User: The target is Cupin, a bacterial protein, and the binder is a nanobody.
Target sequence: MKATIKYFDKAQEYYFQEGCFITEVSNSSDDEGLSIVQARVEPGRTTAWHFLTESVERYVILEGCGEVELGKQEISRVKAGDVVIIPAGMLQRITNNGKQDLKFLAICSPRFKTESYREG
Starting binder sequence: QVQLQESGGGLVQAGGSLRLSCAASGNLSRYISLGWYRQAPGKEREFVAGIGRTGTHYADSVKGRFTISRDNAKNTVYLQMNSLKPEDTAVYYCAAQLGYDSPTYWGQGTQVTVSS

A model of the two together, with the target as the first chain:
């Protein structure tokens, strides 16, 4: 791996069928160990149930607050600064029950690949 | 590898309607997300409408006036724009994602101009 800078580019933000907007920060074969995206969930929205087969996913909450559900267990409230750590194979979704955008980094190790994603 | 071609733009009077089309290469059902975005002169590109496997989503400024749809047999995404306003004047872009780890693919855009 060579030292590099991945510049954040909001113009590349796109609507994702999971119910949120995604901006990819880093996800390439140059760093197989980890990927990073920023997710933005609008007020009143809930992401779709899903799990990853091969990666641990971490939500690092940047702005706002939310209600996270893991393995269809009880709702846990999270706010800016909190980290949600989600093992491979665990169902997950998050709801923005506030009045402002919920923003978080989604960090996967090893890096996220499309074939790891499963709808729940 | 993904090619998107927008059409249907033009000049229309306020209150009028237009239907934009976006022809996509390959099988439309393979895309995980499809959407329309627009950029007015001097402004940043903004989301207009999106369609995924589970439903549709609209920007607040167009909700109730615009409808996104798709025809998988024709590999085409549509944006029906009704009750057009001068502030809807922009270049409209079609965008698509093939996978969760692929880049967003953008069309070249089609101009929509709404005169008062």
């Amino acid at each position: 791996m060579k030292a590099t800078i991945k510049y954040f580019d909001k113009a590349q933000e796109y609507y994702f069928q999971e119910g949120c907007f995604i901006t990819e920060v880093s996800n390439s074969s140059d760093d197989e160990g980890l990927s990073i995206v920023q997710a933005r969930v609008e007020p009143g929205r809930t992401t779709a149930w899903h799990f990853l087969t091969e990666s641990v996913e971490r939500y690092v909450i940047l702005e706002g607050c939310g209600e996270v559900e893991l393995g269809k267990q009880e709702i846990s409230r999270v706010k800016a600064g909190d980290v949600v750590i989600i093992p491979a194979g665990m169902l997950q979704r998050i709801t923005n029950n506030g009045k402002q955008d919920l923003k978080f980094l989604a960090i996967c190790s090893p890096r996220f690949k499309t074939e790891s994603y499963r709808e729940g | 590898q993904v090619q998107l071609q927008e059409s249907g733009g033009g000049l229309v009077q306020a209150g009028g309607s237009l239907r934009l089309s976006c022809a996509a290469s390959g099988n439309l059902s393979r895309y995980i997300s499809l959407g329309w975005y627009r950029q007015a002169p001097g402004k940043e590109r903004e989301f207009v409408a999106g369609i995924g496997r589970t439903g549709t989503h609209y920007a607040d400024s167009v909700k109730g006036r615009f409808t996104i749809s798709r025809d998988n047999a024709k590999n085409t995404v549509y944006l029906q724009m009704n009750s057009l306003k001068p502030e809807d004047t922009a270049v409209y872009y079609c965008a698509a994602q093939l996978g969760y780890d692929s880049p967003t693919y953008w069309g070249q855009g089609t101009q929509v101009t709404v005169s008062s």
Structures and binding outcomes alike are computed here, the outcomes being drawn from scores on predicted complexes, and none of it is measured. The first candidate is Ile32Val + Ser33Arg + Tyr100Ala. What is the predicted binding consequence?

Reply: Counting residues sequentially along each chain, Ile32 and Ser33 sit in the binder's CDR1 and Tyr100 in its CDR3. Ile32 grazes the target's Phe16 and Gln17, and Ser33's side chain hydrogen-bonds to the backbone of Tyr15. Tyr100 packs against Phe16, Phe112, Thr114 and Tyr117, and hydrogen-bonds to Gln17 and, through its backbone, Thr114. Predicted binding is greatly reduced, so the starting design remains the incumbent. The model finds no reliable placement for the new side chains. Losing Tyr100's large ring and adding a long, charged arginine may both hurt, but the mutations can't be separated.

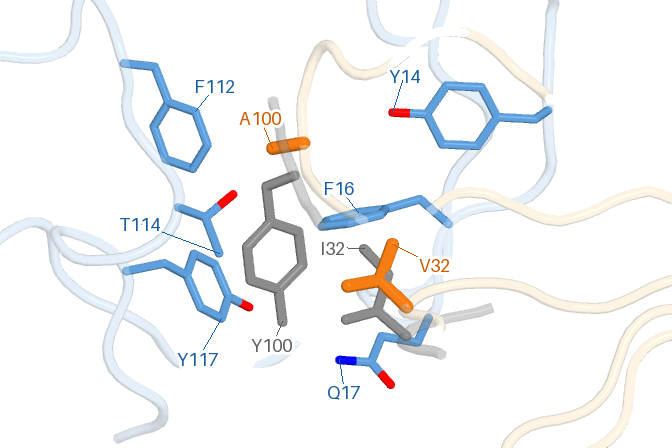
Tyr100Ala and Ile32Val near the target's Tyr14, Phe16, Gln17, Phe112, Thr114 and Tyr117; in the close-ups the old side chain is gray, the new one orange and the target's residues blue. Each close-up shows one of several predicted models, with close polar atoms joined by dashes; the text goes by what most predictions agree on, which may be fewer bonds.

User: Next is Gly52Thr, on the starting design. Is it predicted to bind more tightly than the incumbent?

Reply: Gly52, in CDR2, has no steady contact with the target. The prediction is yes, more tightly, and Gly52Thr becomes the incumbent. Thr52 now packs against the target's Tyr15, Phe16 and Gln17, probably because it offers a side chain where glycine has none. Nearby, the binder's Ile32 gains packing on Tyr14, and Tyr37's side-chain hydrogen bond moves from the backbone of Tyr15 to that of Glu13.

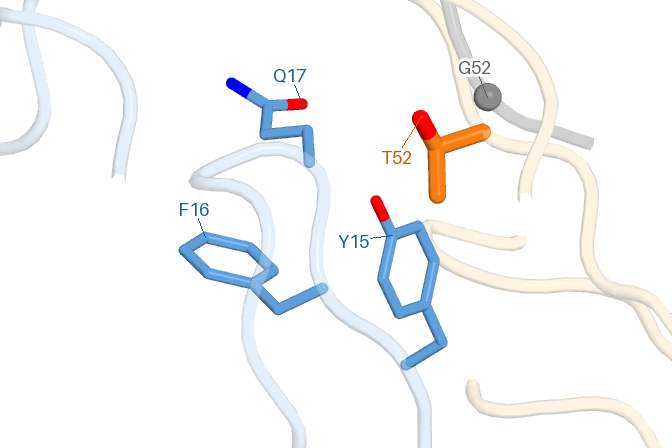
Gly52Thr beside the target's Tyr15, Phe16 and Gln17.

User: On that incumbent, take Ile32Met + Ser33Tyr + Thr52Gln. Does the modelled complex tighten or loosen?

Reply: Ile32 packs on the target's Tyr14 and Phe16, Ser33 holds the backbone of Tyr15, and Thr52 covers Tyr15, Phe16 and Gln17. The complex is predicted to loosen severely, and the incumbent stays. No trustworthy pose emerges, so the new contacts can't be read. Tyrosine and glutamine are larger than the serine and threonine they replace, so crowding is a possible cause, with no way to say which mutation matters most.

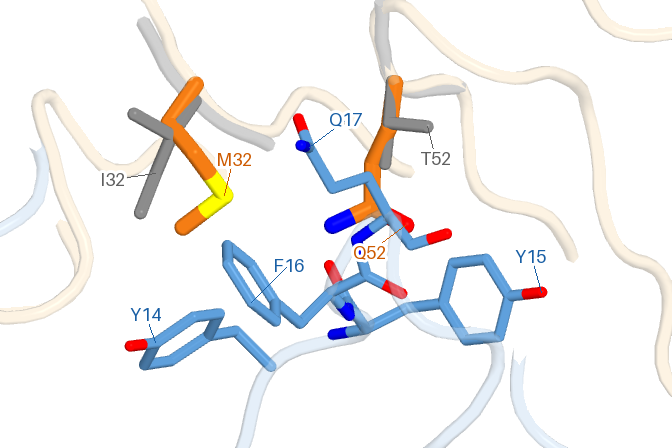
Thr52Gln and Ile32Met near the target's Tyr14, Tyr15, Phe16 and Gln17.

User: If Thr52Leu + Arg53Gly + Tyr100Phe were built, would it be expected to beat the incumbent?

Reply: In the incumbent, Thr52 has its three packing partners, Arg53 in CDR2 forms a salt bridge with the target's Glu119, and Tyr100 now packs on Lys113 and Thr114. Probably not: this candidate is predicted to fall short, and the incumbent stands. Leu52 keeps Phe16 and Gln17 but loses Tyr15, while Gly53 touches nothing steadily. Phe100 actually gains, reaching Phe16, Phe112, Thr114 and Tyr117. The missing salt bridge may outweigh that, though the combination hides each mutation's share.

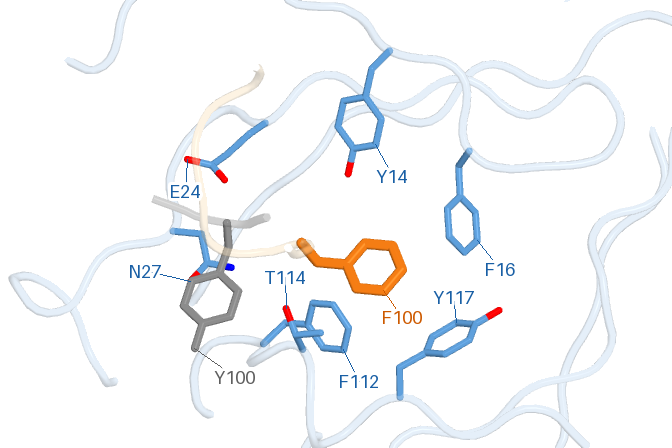
Tyr100Phe with the target's Tyr14, Phe16, Glu24, Asn27, Phe112, Thr114 and Tyr117.

User: Does Ser33Leu + Arg53Ser + His57Asn + Gln97Leu strengthen the modelled hold on the target?

Reply: Ser33 and Arg53 make the polar contacts already described. His57, in CDR2, packs on the target's Tyr15 and Phe21 and hydrogen-bonds to Glu42; Gln97, in CDR3, packs on Tyr14. No, predicted binding becomes much weaker, and the incumbent is unchanged. The model gives no dependable pose. Leucine at 33 and serine at 53 cannot replace the hydrogen bond and the charge pair, which may be part of the cost.

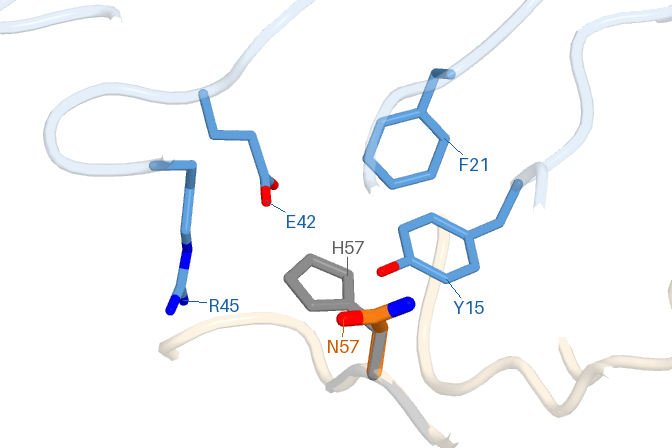
His57Asn near the target's Tyr15, Phe21, Glu42 and Arg45.

User: Does Thr104Glu alone compromise predicted binding?

Reply: Thr104, in CDR3, packs on the target's Gln12 and hydrogen-bonds to it twice, once through its own backbone and once from its side chain to Gln12's backbone. Yes, binding is predicted to be badly compromised, so Thr104 stays in the incumbent. Glu104 packs on Tyr14 instead and loses every listed contact with Gln12. The binder's Glu44 also loses its salt bridge with the target's Lys10. A longer, charged side chain seems a poor fit here.

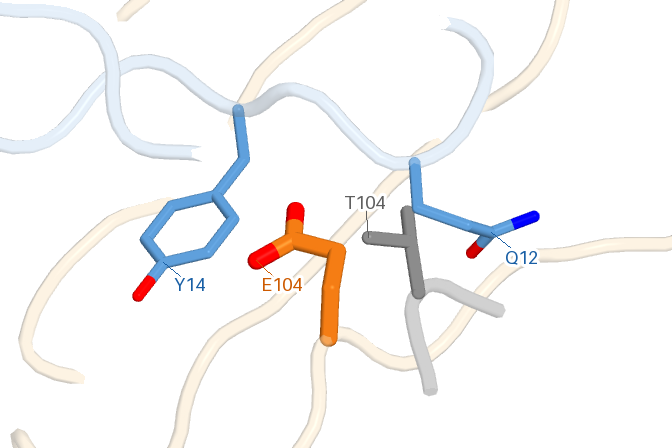
Thr104Glu beside the target's Gln12 and Tyr14.

User: What is the predicted binding consequence of Asp101Tyr?

Reply: Asp101, in CDR3, packs on the target's Ser28 and forms a salt bridge with Arg111. Binding is predicted to be reduced, and the incumbent stays. Tyr101 only skims Glu24, Asn27 and Phe112, and the binder's Thr52 loses its packing on Phe16. The likely reason is that an uncharged ring cannot replace the charge pair with Arg111.

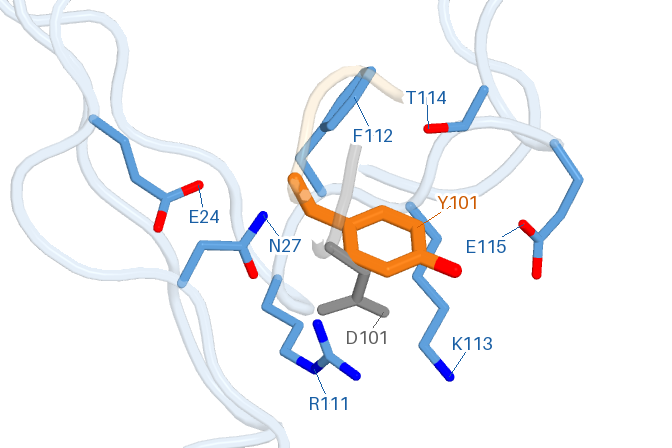
Asp101Tyr near the target's Glu24, Asn27, Arg111, Phe112, Lys113, Thr114 and Glu115.

User: Is Thr52Asn + His57Asn + Gln97Met predicted to bind more tightly than the incumbent?

Reply: Thr52 packs on the target's Tyr15, Phe16 and Gln17; His57 on Tyr15 and Phe21, with its hydrogen bond to Glu42; Gln97 on Tyr14. The prediction is no, less tightly, leaving the incumbent in place. Asn52 has no steady contact, Asn57 retains only Tyr15, and Met97 still covers Tyr14. Ser33 also loses its hydrogen bond to Tyr15's backbone. Shrinking contact in CDR2 is a plausible cause, shared between two mutations.

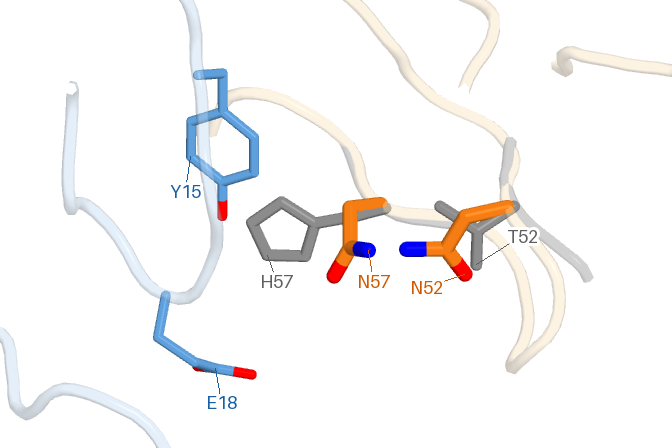
His57Asn and Thr52Asn with the target's Tyr15 and Glu18.

User: And Thr54Gln + His57Met + Asp101His + Thr104Leu: does the model make the complex tighter or looser?

Reply: Thr54, in CDR2, packs on the target's Gln17 and hydrogen-bonds to its backbone. His57 holds Glu42, Asp101 pairs with Arg111, and Thr104 grips Gln12. The model predicts a much looser complex, and the incumbent survives. With no reliable pose, the contacts explain little, and four simultaneous mutations leave the blame unassigned.

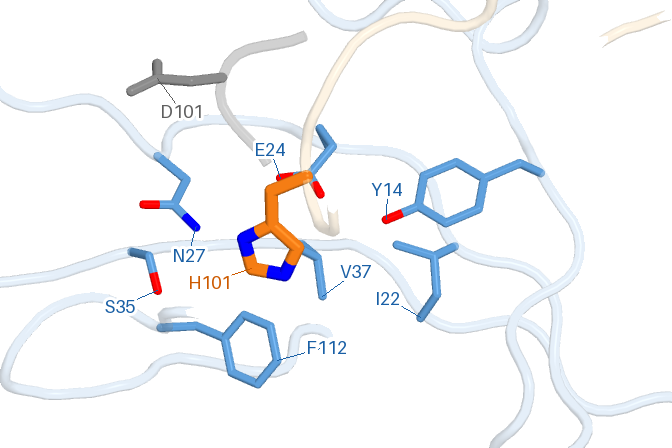
Asp101His near the target's Tyr14, Ile22, Glu24, Asn27, Ser35, Val37 and Phe112.

User: Would Ile32Asn + Thr52Ser + Tyr100Ser + Pro103Ala be expected to beat the incumbent if built?

Reply: Ile32 packs on the target's Tyr14 and Phe16, Thr52 on Tyr15, Phe16 and Gln17, and Tyr100 on Lys113 and Thr114; Pro103, in CDR3, just brushes Gln12. Probably not: it is predicted to fall far short, and the incumbent remains. Again the pose is too uncertain to read. Putting small polar side chains in place of the isoleucine and the tyrosine probably costs packing, but no single mutation can be blamed.

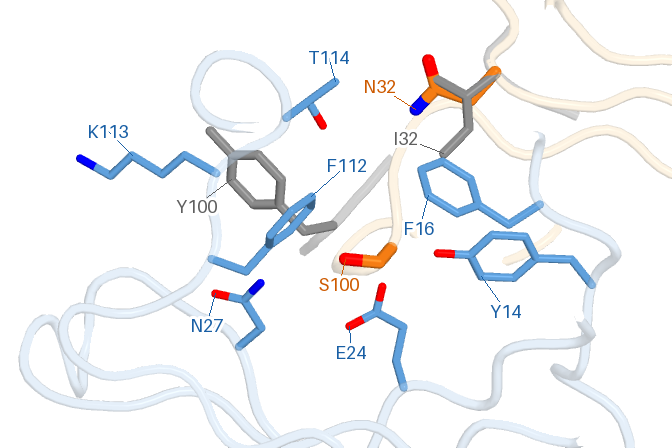
Tyr100Ser and Ile32Asn near the target's Tyr14, Phe16, Glu24, Asn27, Phe112, Lys113 and Thr114.

User: Does Tyr100Val + Ser102Ile + Thr104Leu strengthen predicted binding?

Reply: Tyr100 packs on the target's Lys113 and Thr114, Ser102 in CDR3 has no steady contact, and Thr104 holds Gln12. Yes, binding is predicted to be far stronger, and all three mutations join Gly52Thr in the new incumbent. Val100 packs on Asn27 and Phe112, and Ile102 lightly meets Glu24. Leu104 keeps the packing and backbone hydrogen bond to Gln12, losing only the side-chain one. Asp101 trades its salt bridge with Arg111 for a backbone hydrogen bond to Glu24. More greasy surface in CDR3 may help, though the gain belongs to the set.

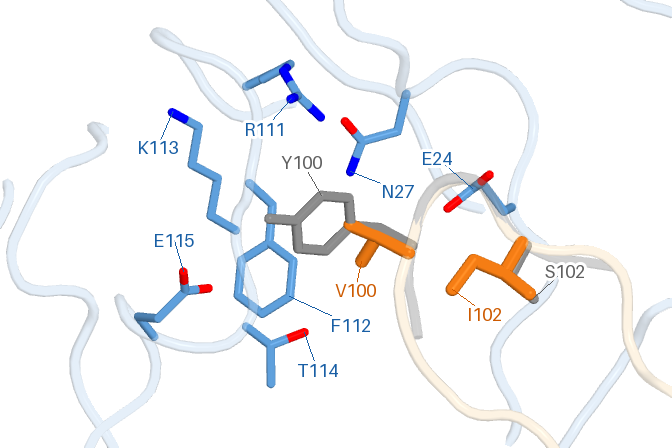
Tyr100Val and Ser102Ile near the target's Glu24, Asn27, Arg111, Phe112, Lys113, Thr114 and Glu115.

User: On that incumbent, does Thr54Gly + Gln97Lys + Gly99Glu + Asp101Gly compromise predicted binding?

Reply: Thr54 holds the target's Gln17, Gln97 packs on Tyr14, and Gly99 in CDR3 grazes Thr114. Asp101 packs on Asn27 and Ser28 and makes its backbone hydrogen bond to Glu24, but its negative charge lies close to that glutamate's. It doesn't; binding is predicted to strengthen, and the four mutations are carried forward. Lys97 keeps Tyr14 and adds a salt bridge with Glu24. Glu99 hydrogen-bonds to Thr114, despite sitting near the like-charged Glu115. Gly101 keeps the backbone bond, while Gly54 barely meets Gln17. Better charge matching around Glu24 is a likely contributor, not a proven one.

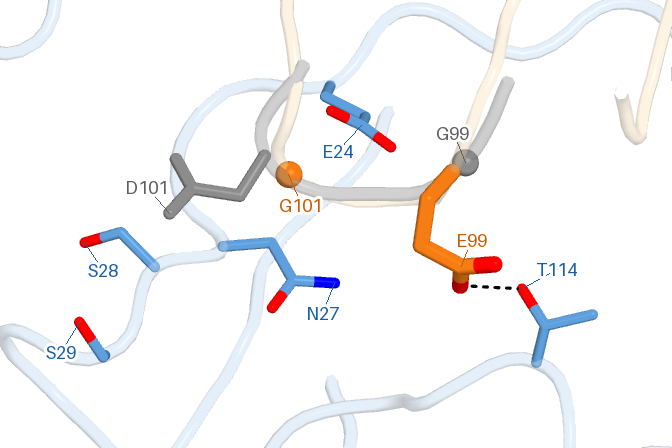
Asp101Gly and Gly99Glu with the target's Glu24, Asn27, Ser28, Ser29 and Thr114.

User: What does Ile32Val + His57Met + Gly101Ala do to this incumbent's predicted binding?

Reply: Ile32 packs on the target's Tyr14 and Phe16, His57 on Tyr15 and Phe21 while bonding to Glu42, and Gly101 has its backbone bond to Glu24. Predicted binding is reduced, so the incumbent holds. Val32 keeps only Phe16. Met57 packs on Tyr15, Phe21 and Arg45 but can't replace the hydrogen bond to Glu42. Ala101 keeps its backbone bond and adds packing on Asn27. The losses at 32 and 57 may both count.

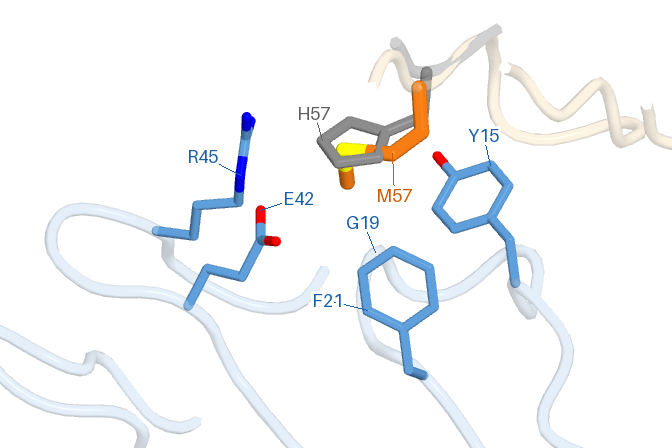
His57Met near the target's Tyr15, Gly19, Phe21, Glu42 and Arg45.

User: Lys97Ile alone: is it predicted to be tighter than the incumbent?

Reply: Lys97 packs on the target's Tyr14 and forms the salt bridge with Glu24. The prediction is no, less tightly, and Lys97 stays. Ile97 still packs on Tyr14 but has no charge to offer Glu24, the likeliest reason for the loss. Glu99's hydrogen bond to Thr114 disappears too.

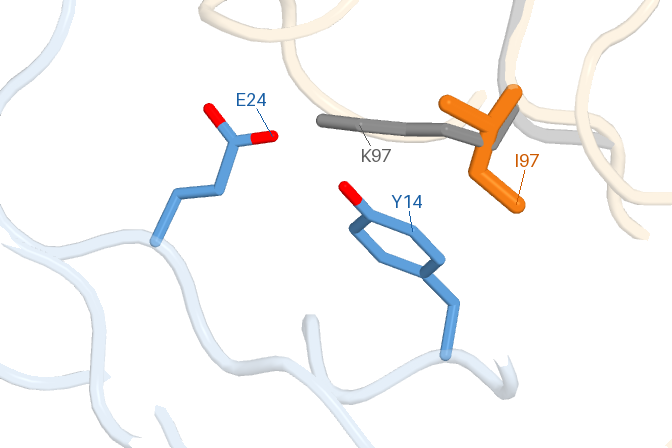
Lys97Ile beside the target's Tyr14 and Glu24.

User: Does Ser33Thr + His57Arg + Val100Trp tighten or loosen the modelled complex?

Reply: Ser33 packs on the target's Tyr14 and bonds to Tyr15's backbone, His57 spans Tyr15, Phe21 and Glu42, and Val100 packs on Phe112 and Lys113. The modelled complex loosens greatly; the incumbent stays. Yet Thr33 keeps both contacts, Arg57 forms a salt bridge with Glu42, and Trp100 reaches Phe16, Ile22, Glu24, Phe112 and Thr114. Arg57 does sit near the like-charged Arg45, but the contacts don't account for so large a drop.

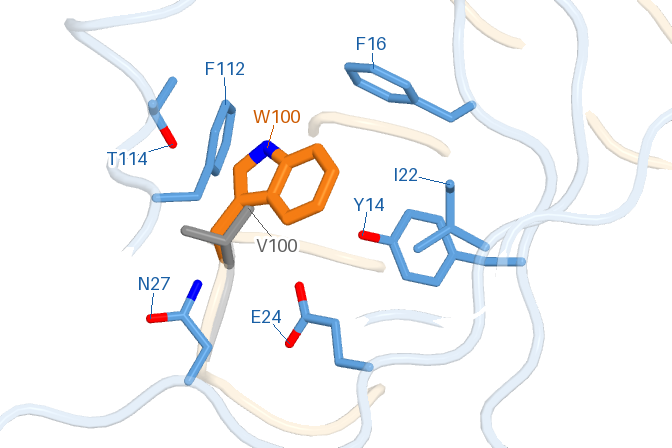
Val100Trp near the target's Tyr14, Phe16, Ile22, Glu24, Asn27, Phe112 and Thr114.

User: Would Ile32Trp be expected to beat the incumbent?

Reply: Ile32 packs on the target's Tyr14 and Phe16. Probably not; it is predicted to fall short, and Ile32 remains. Trp32 keeps both partners, hydrogen-bonds to Tyr14 and adds Phe112, Thr114 and Tyr117. Glu99, however, loses its hydrogen bond to Thr114. The wider contact doesn't explain the weaker result; the bulky ring may disturb its neighbours.

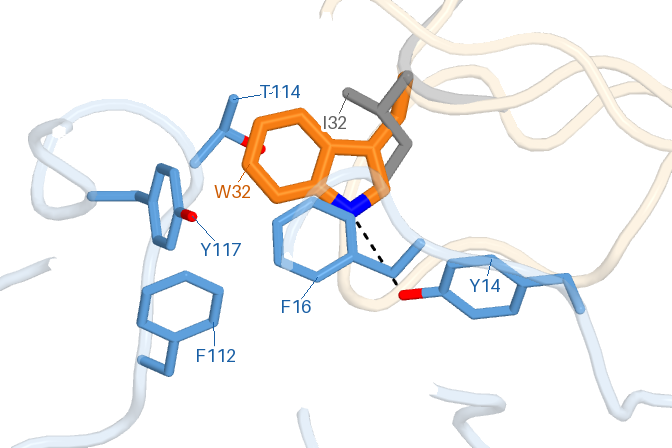
Ile32Trp near the target's Tyr14, Phe16, Phe112, Thr114 and Tyr117.

User: Does His57Tyr strengthen the predicted hold?

Reply: His57 packs on the target's Tyr15 and Phe21 and hydrogen-bonds to Glu42. No, binding is predicted to stay roughly where it was, so the incumbent is kept. Tyr57 preserves all of those contacts and adds packing on Glu42 and Arg45. Both side chains are aromatic and can hydrogen-bond, which plausibly makes them interchangeable.

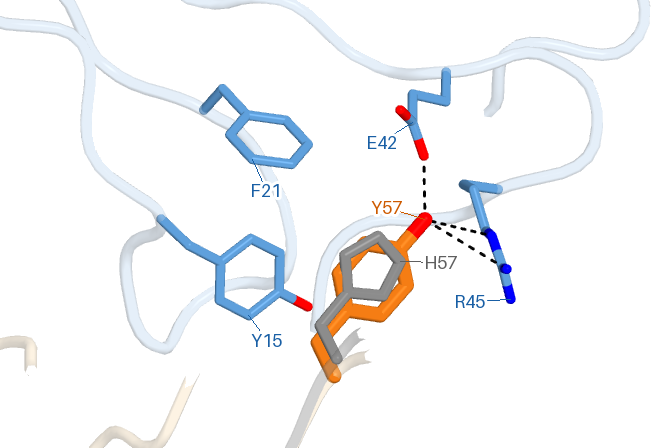
His57Tyr with the target's Tyr15, Phe21, Glu42 and Arg45.

User: Which design ends up best overall?

Reply: The one that introduced Thr54Gly + Gln97Lys + Gly99Glu + Asp101Gly, on top of Gly52Thr and Tyr100Val + Ser102Ile + Thr104Leu. It is predicted to bind far better than the start.
Final binder sequence: QVQLQESGGGLVQAGGSLRLSCAASGNLSRYISLGWYRQAPGKEREFVAGITRGGTHYADSVKGRFTISRDNAKNTVYLQMNSLKPEDTAVYYCAAKLEVGIPLYWGQGTQVTVSS

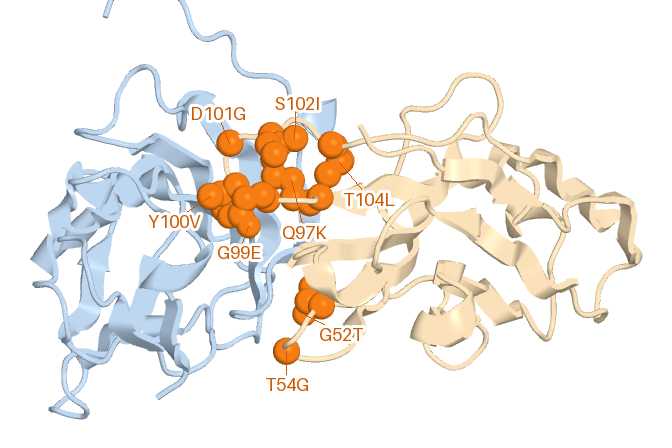
The whole final complex, with the target pale blue, the binder pale orange and the side chains that differ from the start as orange spheres.

User: So what does this target want from a binder?

Reply: The predictions favor a snug, mostly greasy surface against the target's Tyr14, Tyr15, Phe16 and Phe21, with a few well-placed polar contacts around it.

In CDR1, keep isoleucine at 32: tryptophan alone weakens predicted binding, and valine, methionine and asparagine appear only in losing combinations. Keep serine at 33, where every replacement tried also came in a losing combination, so the evidence is only suggestive.

In CDR2, threonine at 52 is the clearest predicted gain, since it was tested alone. Position 57 favors an aromatic side chain that can also hydrogen-bond to Glu42; histidine and tyrosine look equivalent in the model.

In CDR3, lysine at 97 suits Glu24, and removing its charge costs predicted binding. Position 101 seems to favor something small that leaves the backbone bond to Glu24 intact, though glycine arrived there with other mutations; tyrosine, tried alone in place of the earlier aspartate, is predicted to hurt. Leucine at 104 keeps Gln12 covered in the best design, whereas glutamate alone is strongly unfavorable. Valine at 100 belongs to that design too, but its own share is unknown.

The predictions advise against negative charge at 104, bulk at 32 and 101, and the assumption that more contacts mean tighter binding: Ile32Trp gains contacts and is still predicted to be weaker.